Scientist: The target is acylphosphatase from Micrococcales: MVRVHVVVHGMVQGVGFRFSARVEAQRHGVTGWVRNRSDGAVEAELEGEPAAIDRMLAWFDEGPPGASVSSMTSSDLEPTGEPGFRVLS

The starting antibody Fv, with its heavy chain (HC) and light chain (LC) each numbered sequentially, is: VH: QVQLVQSGAEVKKPGASVKVSCKASGYIYTPSTLHWVRQAPGQGLEWIGYIIPGDGDTYYNQKFKNRVTMTRDTSTSTAYMELSRLRSEDTAVYYCARRIFTIEEDVGQLYIWGQGTTLTVSS VL: DIQMTQSPSSLSASVGDRVTITCKASQSSSGGGEYYVNWYQQKPGKAPKLLIYATSNLESGVPSRFSGSGSGTDFTLTISPVQAEDFATYYCQQKYKGLYTFGAGTKLELK

Predicted structure:
Amino acid sequence: MVRVHVVVHGMVQGVGFRFSARVEAQRHGVTGWVRNRSDGAVEAELEGEPAAIDRMLAWFDEGPPGASVSSMTSSDLEPTGEPGFRVLS
Amino acid sequence: QVQLVQSGAEVKKPGASVKVSCKASGYIYTPSTLHWVRQAPGQGLEWIGYIIPGDGDTYYNQKFKNRVTMTRDTSTSTAYMELSRLRSEDTAVYYCARRIFTIEEDVGQLYIWGQGTTLTVSS
Amino acid sequence: DIQMTQSPSSLSASVGDRVTITCKASQSSSGGGEYYVNWYQQKPGKAPKLLIYATSNLESGVPSRFSGSGSGTDFTLTISPVQAEDFATYYCQQKYKGLYTFGAGTKLELK
Repeated sequence: MVRVHVVVHGMVQGVGFRFSARVEAQRHGVTGWVRNRSDGAVEAELEGEPAAIDRMLAWFDEGPPGASVSSMTSSDLEPTGEPGFRVLS
Repeated sequence: QVQLVQSGAEVKKPGASVKVSCKASGYIYTPSTLHWVRQAPGQGLEWIGYIIPGDGDTYYNQKFKNRVTMTRDTSTSTAYMELSRLRSEDTAVYYCARRIFTIEEDVGQLYIWGQGTTLTVSS
Repeated sequence: DIQMTQSPSSLSASVGDRVTITCKASQSSSGGGEYYVNWYQQKPGKAPKLLIYATSNLESGVPSRFSGSGSGTDFTLTISPVQAEDFATYYCQQKYKGLYTFGAGTKLELK
């Protein structure tokens, strides 16, 4: 199991990013959470099998239709084992 | 440190296919995509596409979509690019390159490059 | 789709000179978001090497005589002062909507 923290910048809020991220996470068996930040970014923590995390980060790099991701920052975290994928704030 | 080591030079005739390999060594798991980029003699760099190593999903430049196949073997940490129906215009050096997601301010930069594989297509 | 226009296609310089290489993205953006480019150095017979990422960030181990700047669609790579090992070809590159595009390159030659 791998856990990562990820932040994407660009035109990423108001485009359905968080809800689409939940759909993708459920599709690939990824747990964690996603939220909008006050600076306009979308922030998430993603936990799953290495293959699923690779796919999720490739997805976050593009986002849903209407999104325009200009940059992404991510880093490794210790897995928590918590179930579910939550959309916050 | 991760290194990308590519297969050796190839000479092919028009209409043939080529399969180039790219082996990662010294690898510790890092979320990434593996890209292929080519460079014709005296020309610039041309992006071909990438593969997601974890699940094998691919994204191709439309120019190559009908002639390129990217695959990988996770047990050997080796990626492959196959180009079919070769033409003289496919003569180039073919590079594999890795985009690493866990770098601050990732905007699609390619950090690690293989040494290149020279393909010559001639009758 | 994006086209990346580099200029000049080649230039000659002496060791100690200041050189500036430009890169212009052709994309139209109705969203008006921030855009970035990456810069690579390539010496003959070698693979490209990342110099600068996200417009202005110097890659680890790259000398401080290299710098990058720009905004919108206009970006520059500056080398000051040029050293003997800097004679090479330089490429800009951008990722936009899943597509990776390189400029045609700028060859820096010894005068």

Every structure and outcome we discuss is computed, and none is measured.

What happens on changing HC phenylalanine 101 to glutamine?

Colleague: Predicted binding is greatly reduced. The phenylalanine, in CDR-H3, rests against target Leu57, Ala58 and Met72, while its backbone hydrogen-bonds to target Ser74. The glutamine design has no reliable pose, but a polar amide is probably a poor substitute on that hydrophobic patch. The starting sequence remains the working design.

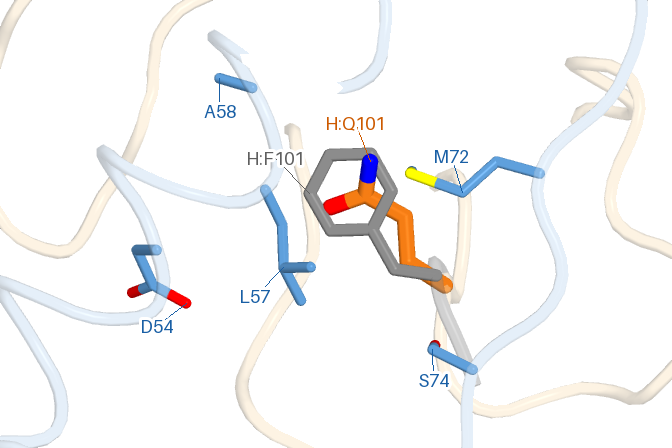
HC phenylalanine 101 to glutamine, with the old side chain gray, the new one orange, and target residues including Leu57, Ala58 and Met72 blue. Only one of the repeated predictions is pictured each time, with dashes for its possible hydrogen bonds; the discussion ignores those that don't recur across predictions.

Scientist: What about HC glycine 54 to tyrosine, in CDR-H2?

Colleague: That is predicted to be very damaging, so glycine stays. Its backbone hydrogen-bonds to Asp54 on a target helix. With tyrosine, the antibody cannot be placed with confidence. One possibility is that the broad, rigid ring is hard to accommodate against this helix.

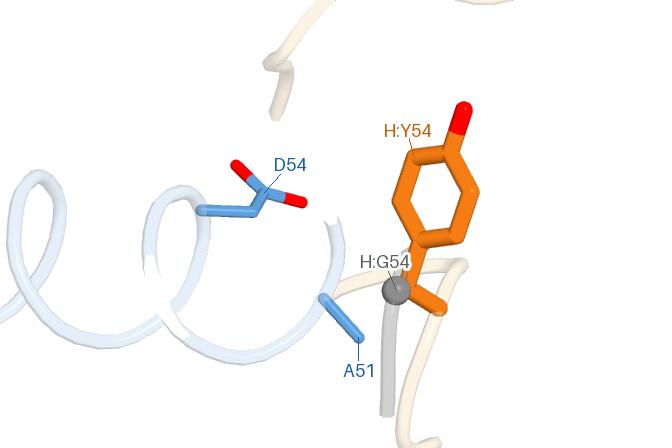
HC glycine 54 to tyrosine, with target Ala51 and Asp54.

Scientist: And HC valine 107 to asparagine?

Colleague: The modelled interface deteriorates sharply, and valine is retained. This CDR-H3 residue sits against Ser71 on a target strand. The asparagine's contacts are uncertain, so I can only infer that a compact, branched, nonpolar group suits the spot better than an amide needing hydrogen-bond partners.

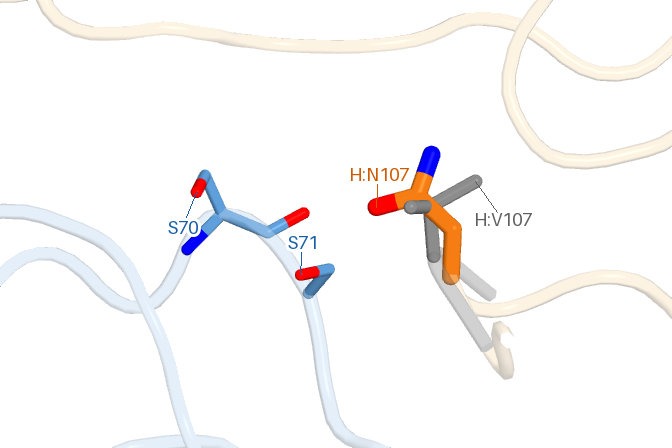
HC valine 107 to asparagine, with target Ser70 and Ser71.

Scientist: How does HC isoleucine 52 to valine fare?

Colleague: Predicted binding is reduced. From CDR-H2, isoleucine reaches Asp54 and Ala58 on the target helix. Valine is similar but one carbon smaller, which may loosen that packing, although no dependable pose confirms it. The working design keeps isoleucine.

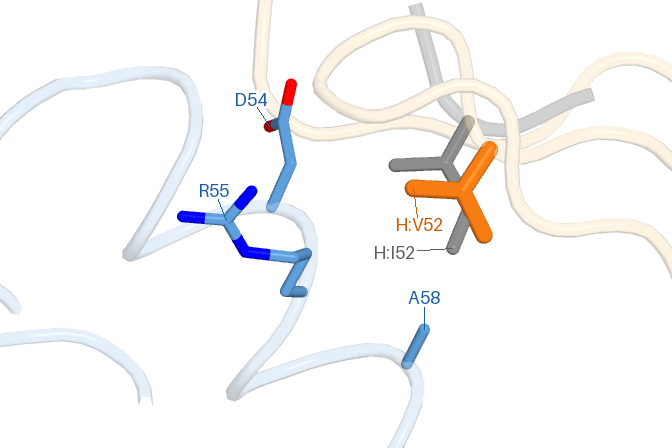
HC isoleucine 52 to valine, with target Asp54, Arg55 and Ala58.

Scientist: In CDR-L3, what comes of LC lysine 95 to leucine?

Colleague: A large reduction in predicted binding, so lysine stays. It lies against target Asp61, forms a salt bridge with it and hydrogen-bonds to its backbone. How the leucine design would sit is unclear, but a hydrocarbon side chain can supply neither polar interaction, which likely accounts for the loss.

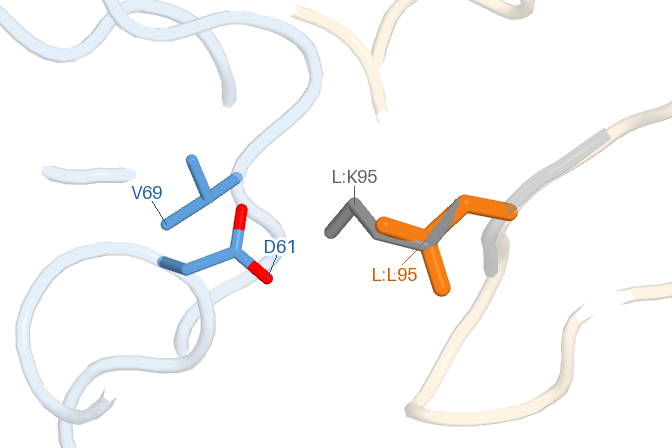
LC lysine 95 to leucine, with the variant laid onto the earlier design's pose beside target Asp61 and Val69.

Scientist: What does LC glycine 33 to valine do?

Colleague: It is predicted to be advantageous and enters the working design. Glycine at this CDR-L1 position has no consistent contact with the target, whereas valine settles against Gly10 and Met11 in a target loop. The benefit plausibly comes from burying additional nonpolar surface.

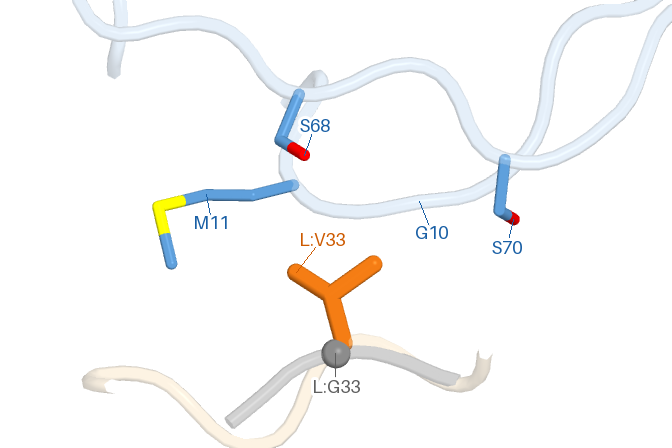
LC glycine 33 to valine, with target Gly10, Met11, Ser68 and Ser70.

Scientist: At the same position, what about LC valine 33 to threonine?

Colleague: The modelled interface deteriorates, so valine is carried forward. Threonine has nearly the same shape, with a hydroxyl replacing a methyl. It hydrogen-bonds to the backbone of target Met11 but gives up valine's packing against target Gly10 and Met11. A hydroxyl must shed water to make such a bond, and here the exchange apparently does not pay.

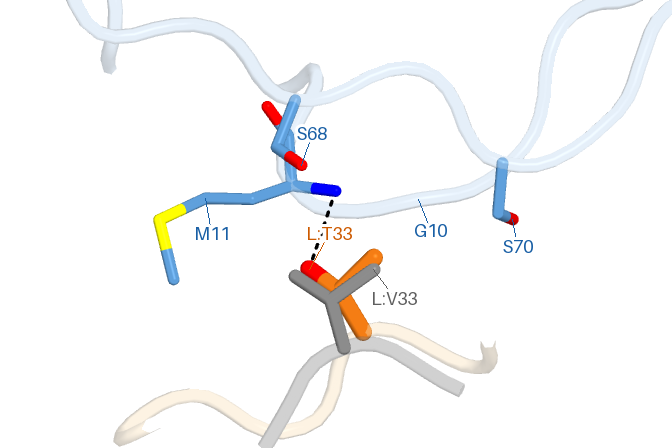
LC valine 33 to threonine, with target residues including Gly10 and Met11.

Scientist: What is the result for HC glycine 54 to methionine?

Colleague: Predicted binding is greatly improved, and methionine joins the working design. Glycine's backbone hydrogen bond to target Asp54 gives way to packing against target Ala51 and Asp54, while HC Tyr29 loses its contact with target Val2. The new packing seems to outweigh both losses. Methionine is flexible and unbranched, so it may follow the helix surface in a way that tyrosine's ring cannot.

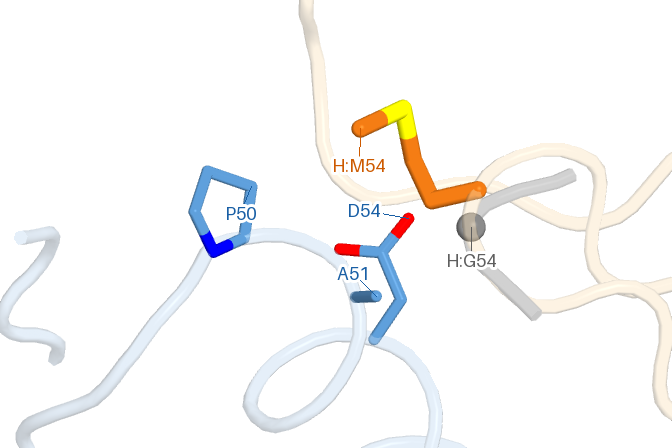
HC glycine 54 to methionine, with target Pro50, Ala51 and Asp54.

Scientist: And HC aspartate 106 to isoleucine, in CDR-H3?

Colleague: This mutation is predicted to be highly damaging and is left out. Both residues make a main-chain hydrogen bond with the backbone of target Met72. Isoleucine also packs against that methionine, and HC Phe101 gains contact with target Asp61. The contacts therefore don't explain the result. Aspartate's charge or its influence on loop shape may matter.

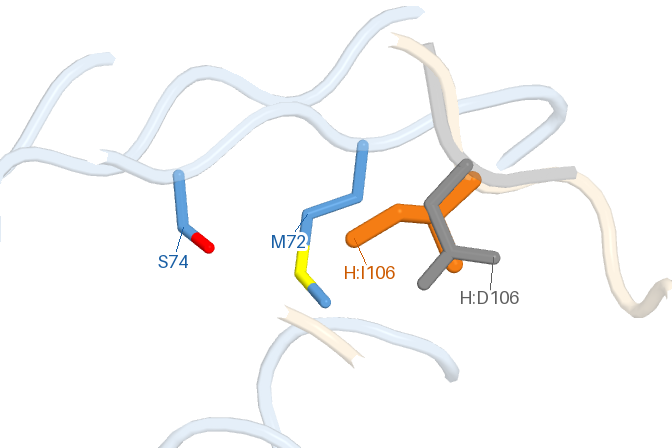
HC aspartate 106 to isoleucine, with target Met72 and Ser74.

Scientist: In the same loop, how does HC threonine 102 to leucine turn out?

Colleague: The modelled interface improves markedly, making this the working design. Threonine only grazes target Ser74 and Asp76. Leucine lies against Val4, Ser74 and Ser75 on the target's strands, and its backbone hydrogen-bonds to that Ser74. Meanwhile HC Phe101 loses its own backbone bond to target Ser74, and LC Tyr35 gains a hydrogen bond to target Ser68. The longer hydrophobic side chain probably covers strand surface that threonine cannot reach.

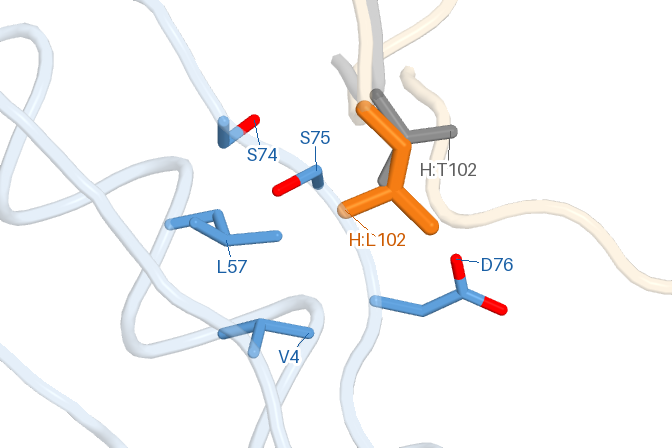
HC threonine 102 to leucine, with target Val4, Leu57, Ser74, Ser75 and Asp76.

Scientist: What about HC aspartate 106 to lysine?

Colleague: Predicted binding is severely reduced, and aspartate stays. Its backbone pairs with that of target Met72, while the lysine design yields no trustworthy arrangement. Since both a hydrophobic and a positive replacement do poorly, I suspect a short acidic residue helps this loop meet the target strand.

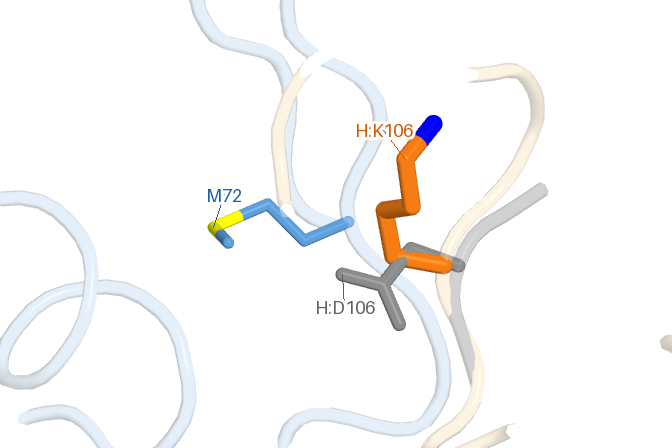
HC aspartate 106 to lysine, with target Met72.

Scientist: In CDR-L1, what follows from LC glycine 31 to aspartate?

Colleague: Predicted binding is essentially unchanged. Glycine makes no persistent target contact, and aspartate merely brushes target Met11 and Ser68. The hydrogen bond from LC Tyr35 to target Ser68 disappears with little apparent cost. The working design keeps glycine.

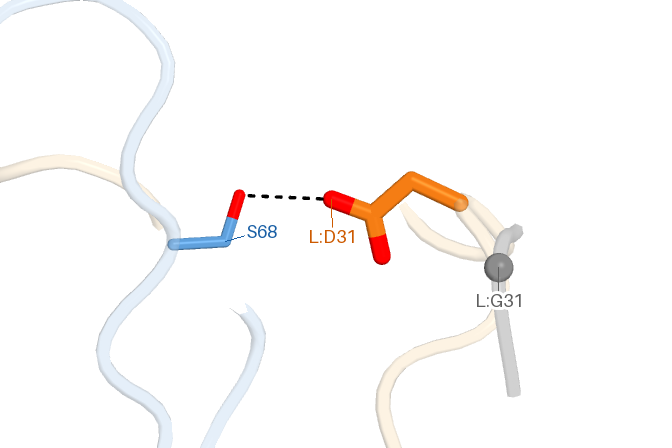
LC glycine 31 to aspartate, with the old binder laid onto the new pose beside target Ser68.

Scientist: And LC glycine 31 to tryptophan?

Colleague: It is predicted to be tolerated, with no clear gain, so glycine again remains. Where glycine has no steady partner, the large ring only skims target Met11 and Gly66, and LC Tyr35 again loses its bond to target Ser68. This position seems too peripheral for either charge or bulk to count for much.

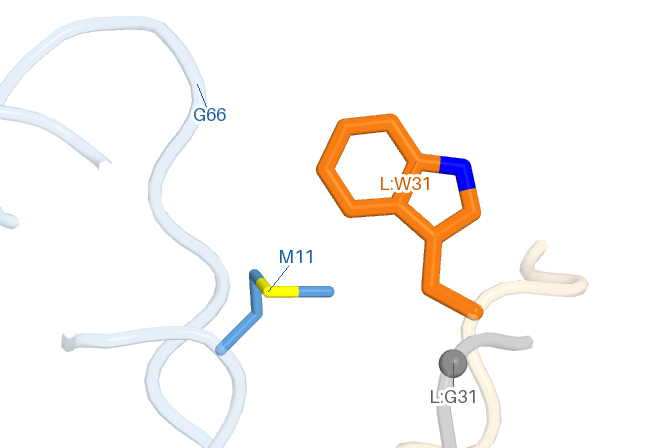
LC glycine 31 to tryptophan, with target Met11 and Gly66.

Scientist: How does the design with HC phenylalanine 101 to serine compare?

Colleague: Its modelled interface deteriorates, and phenylalanine is kept. The ring's packing against target Leu57, Ala58 and Met72 is replaced by glancing contacts with target Leu57, Met72 and Ser74. Together with the glutamine result, this suggests that the patch between helix and strand needs a large hydrophobic group.

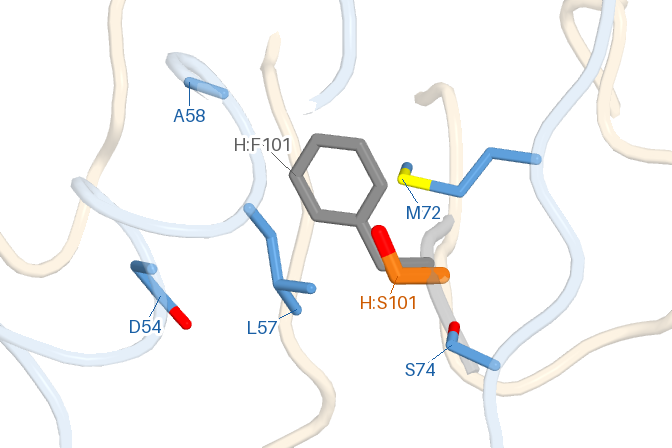
HC phenylalanine 101 to serine, with target residues including Leu57, Ala58, Met72 and Ser74.

Scientist: What happens with HC tyrosine 29 to histidine, in CDR-H1?

Colleague: Predicted binding stays about the same. Tyrosine leans on target Pro50 and Asp54 and hydrogen-bonds to the latter, whereas histidine holds no lasting target contact. The contacts alone don't explain why so little changes, though these interactions may simply contribute little. Tyrosine remains in the working design.

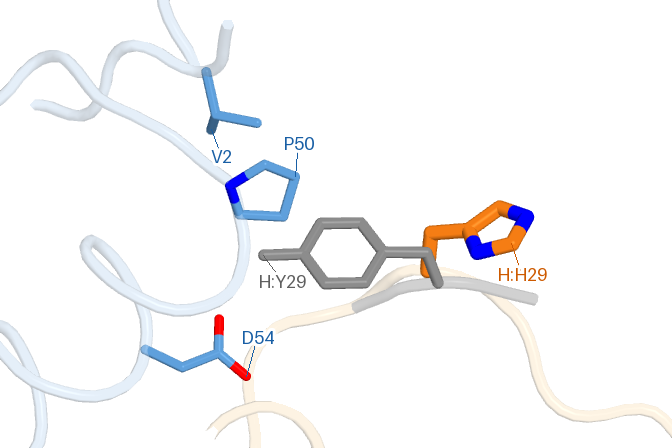
HC tyrosine 29 to histidine, with target Val2, Pro50 and Asp54.

Scientist: What about LC lysine 97 to histidine?

Colleague: That CDR-L3 mutation is predicted to be tolerated, without enough difference to be carried forward. Lysine rests against Ser68 in a target loop. Histidine keeps that contact and adds a hydrogen bond, but LC Tyr35 loses its bond to the same serine. The gain and loss may roughly cancel.

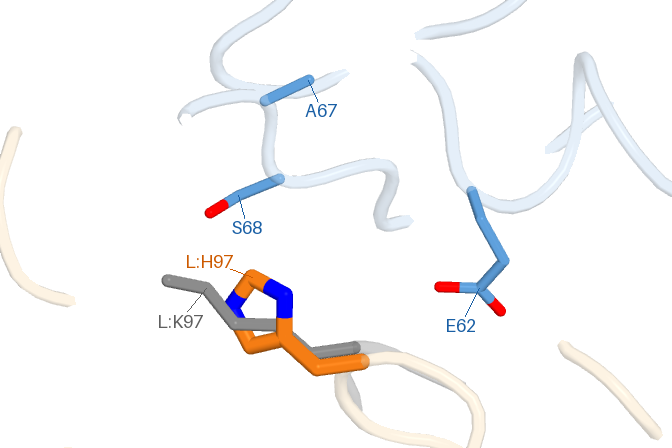
LC lysine 97 to histidine, with target Glu62, Ala67 and Ser68.

Scientist: And LC tyrosine 36 to phenylalanine?

Colleague: The modelled interface holds about level, and tyrosine stays. Either ring at this CDR-L1 position sits against target Ser70. That suggests the aromatic ring provides the contact and the hydroxyl is dispensable.

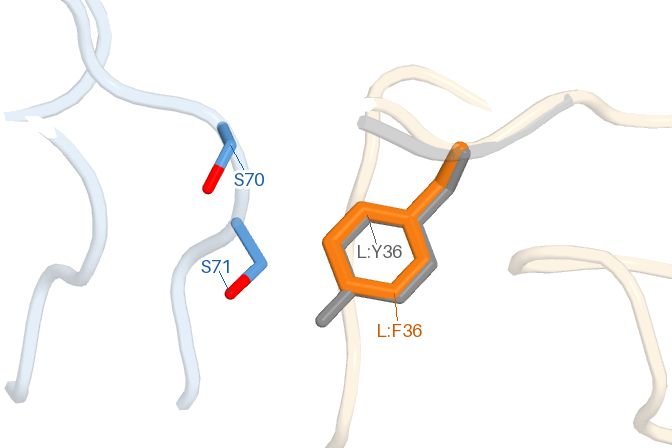
LC tyrosine 36 to phenylalanine, with target Ser70 and Ser71.

Scientist: What does HC serine 32 to arginine do?

Colleague: It is predicted to be strongly damaging, so serine is retained. This small CDR-H1 residue has only a faint contact with target Asp54, and the arginine design has no well-defined pose. A long, charged side chain may crowd the neighbouring interface, since a light contact does not guarantee spare room.

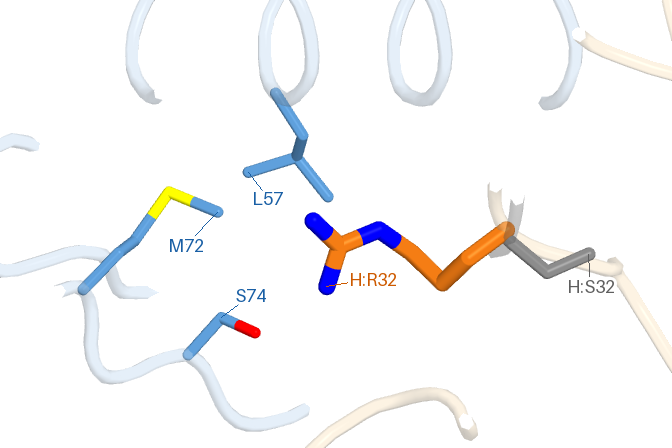
HC serine 32 to arginine, with target Leu57, Met72 and Ser74.

Scientist: Which design comes out best overall?

Colleague: The one combining LC glycine 33 to valine, HC glycine 54 to methionine and HC threonine 102 to leucine. Its predicted binding is greatly improved over the start, and its interface is modelled with confidence.

Its sequence is: VH: QVQLVQSGAEVKKPGASVKVSCKASGYIYTPSTLHWVRQAPGQGLEWIGYIIPMDGDTYYNQKFKNRVTMTRDTSTSTAYMELSRLRSEDTAVYYCARRIFLIEEDVGQLYIWGQGTTLTVSS VL: DIQMTQSPSSLSASVGDRVTITCKASQSSSGGVEYYVNWYQQKPGKAPKLLIYATSNLESGVPSRFSGSGSGTDFTLTISPVQAEDFATYYCQQKYKGLYTFGAGTKLELK

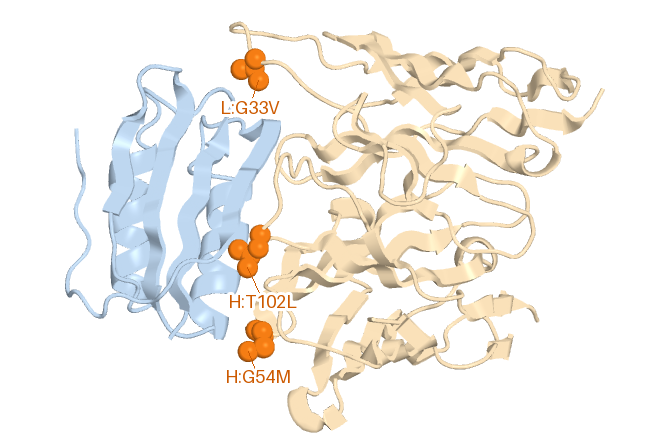
The whole final complex, with the target pale blue, the binder pale orange and the side chains that differ from the start as orange spheres.

Scientist: So what does this target want from a binder?

Colleague: The predictions favor hydrophobic side chains shaped to each patch. HC Phe101 spans target Leu57, Ala58 and Met72, HC Leu102 reaches target Val4 and the strand at Ser74, and HC Val107 meets target Ser71. Along the target helix, they favor isoleucine at HC 52 and flexible methionine at HC 54. LC Val33 adds a compact nonpolar contact with the target loop at Gly10 and Met11.

Polar interactions accompany that packing. LC Lys95 and HC Arg99 form salt bridges with target Asp61, and HC Asp57 pairs with target Arg55, though of these only the lysine is tested by mutation. The backbones of HC Ile103 and Asp106 pair with the target strand at Ser74 and Met72, respectively, and aspartate is preferred at HC 106 over isoleucine or lysine.

The predictions argue against polar replacements at HC 101, HC 107 and LC 33, shortening HC Ile52, removing the charge at LC 95, and placing tyrosine at HC 54 or arginine at HC 32. They leave more freedom at HC 29 and at LC 31, 36 and 97, where the mutations tried make little difference.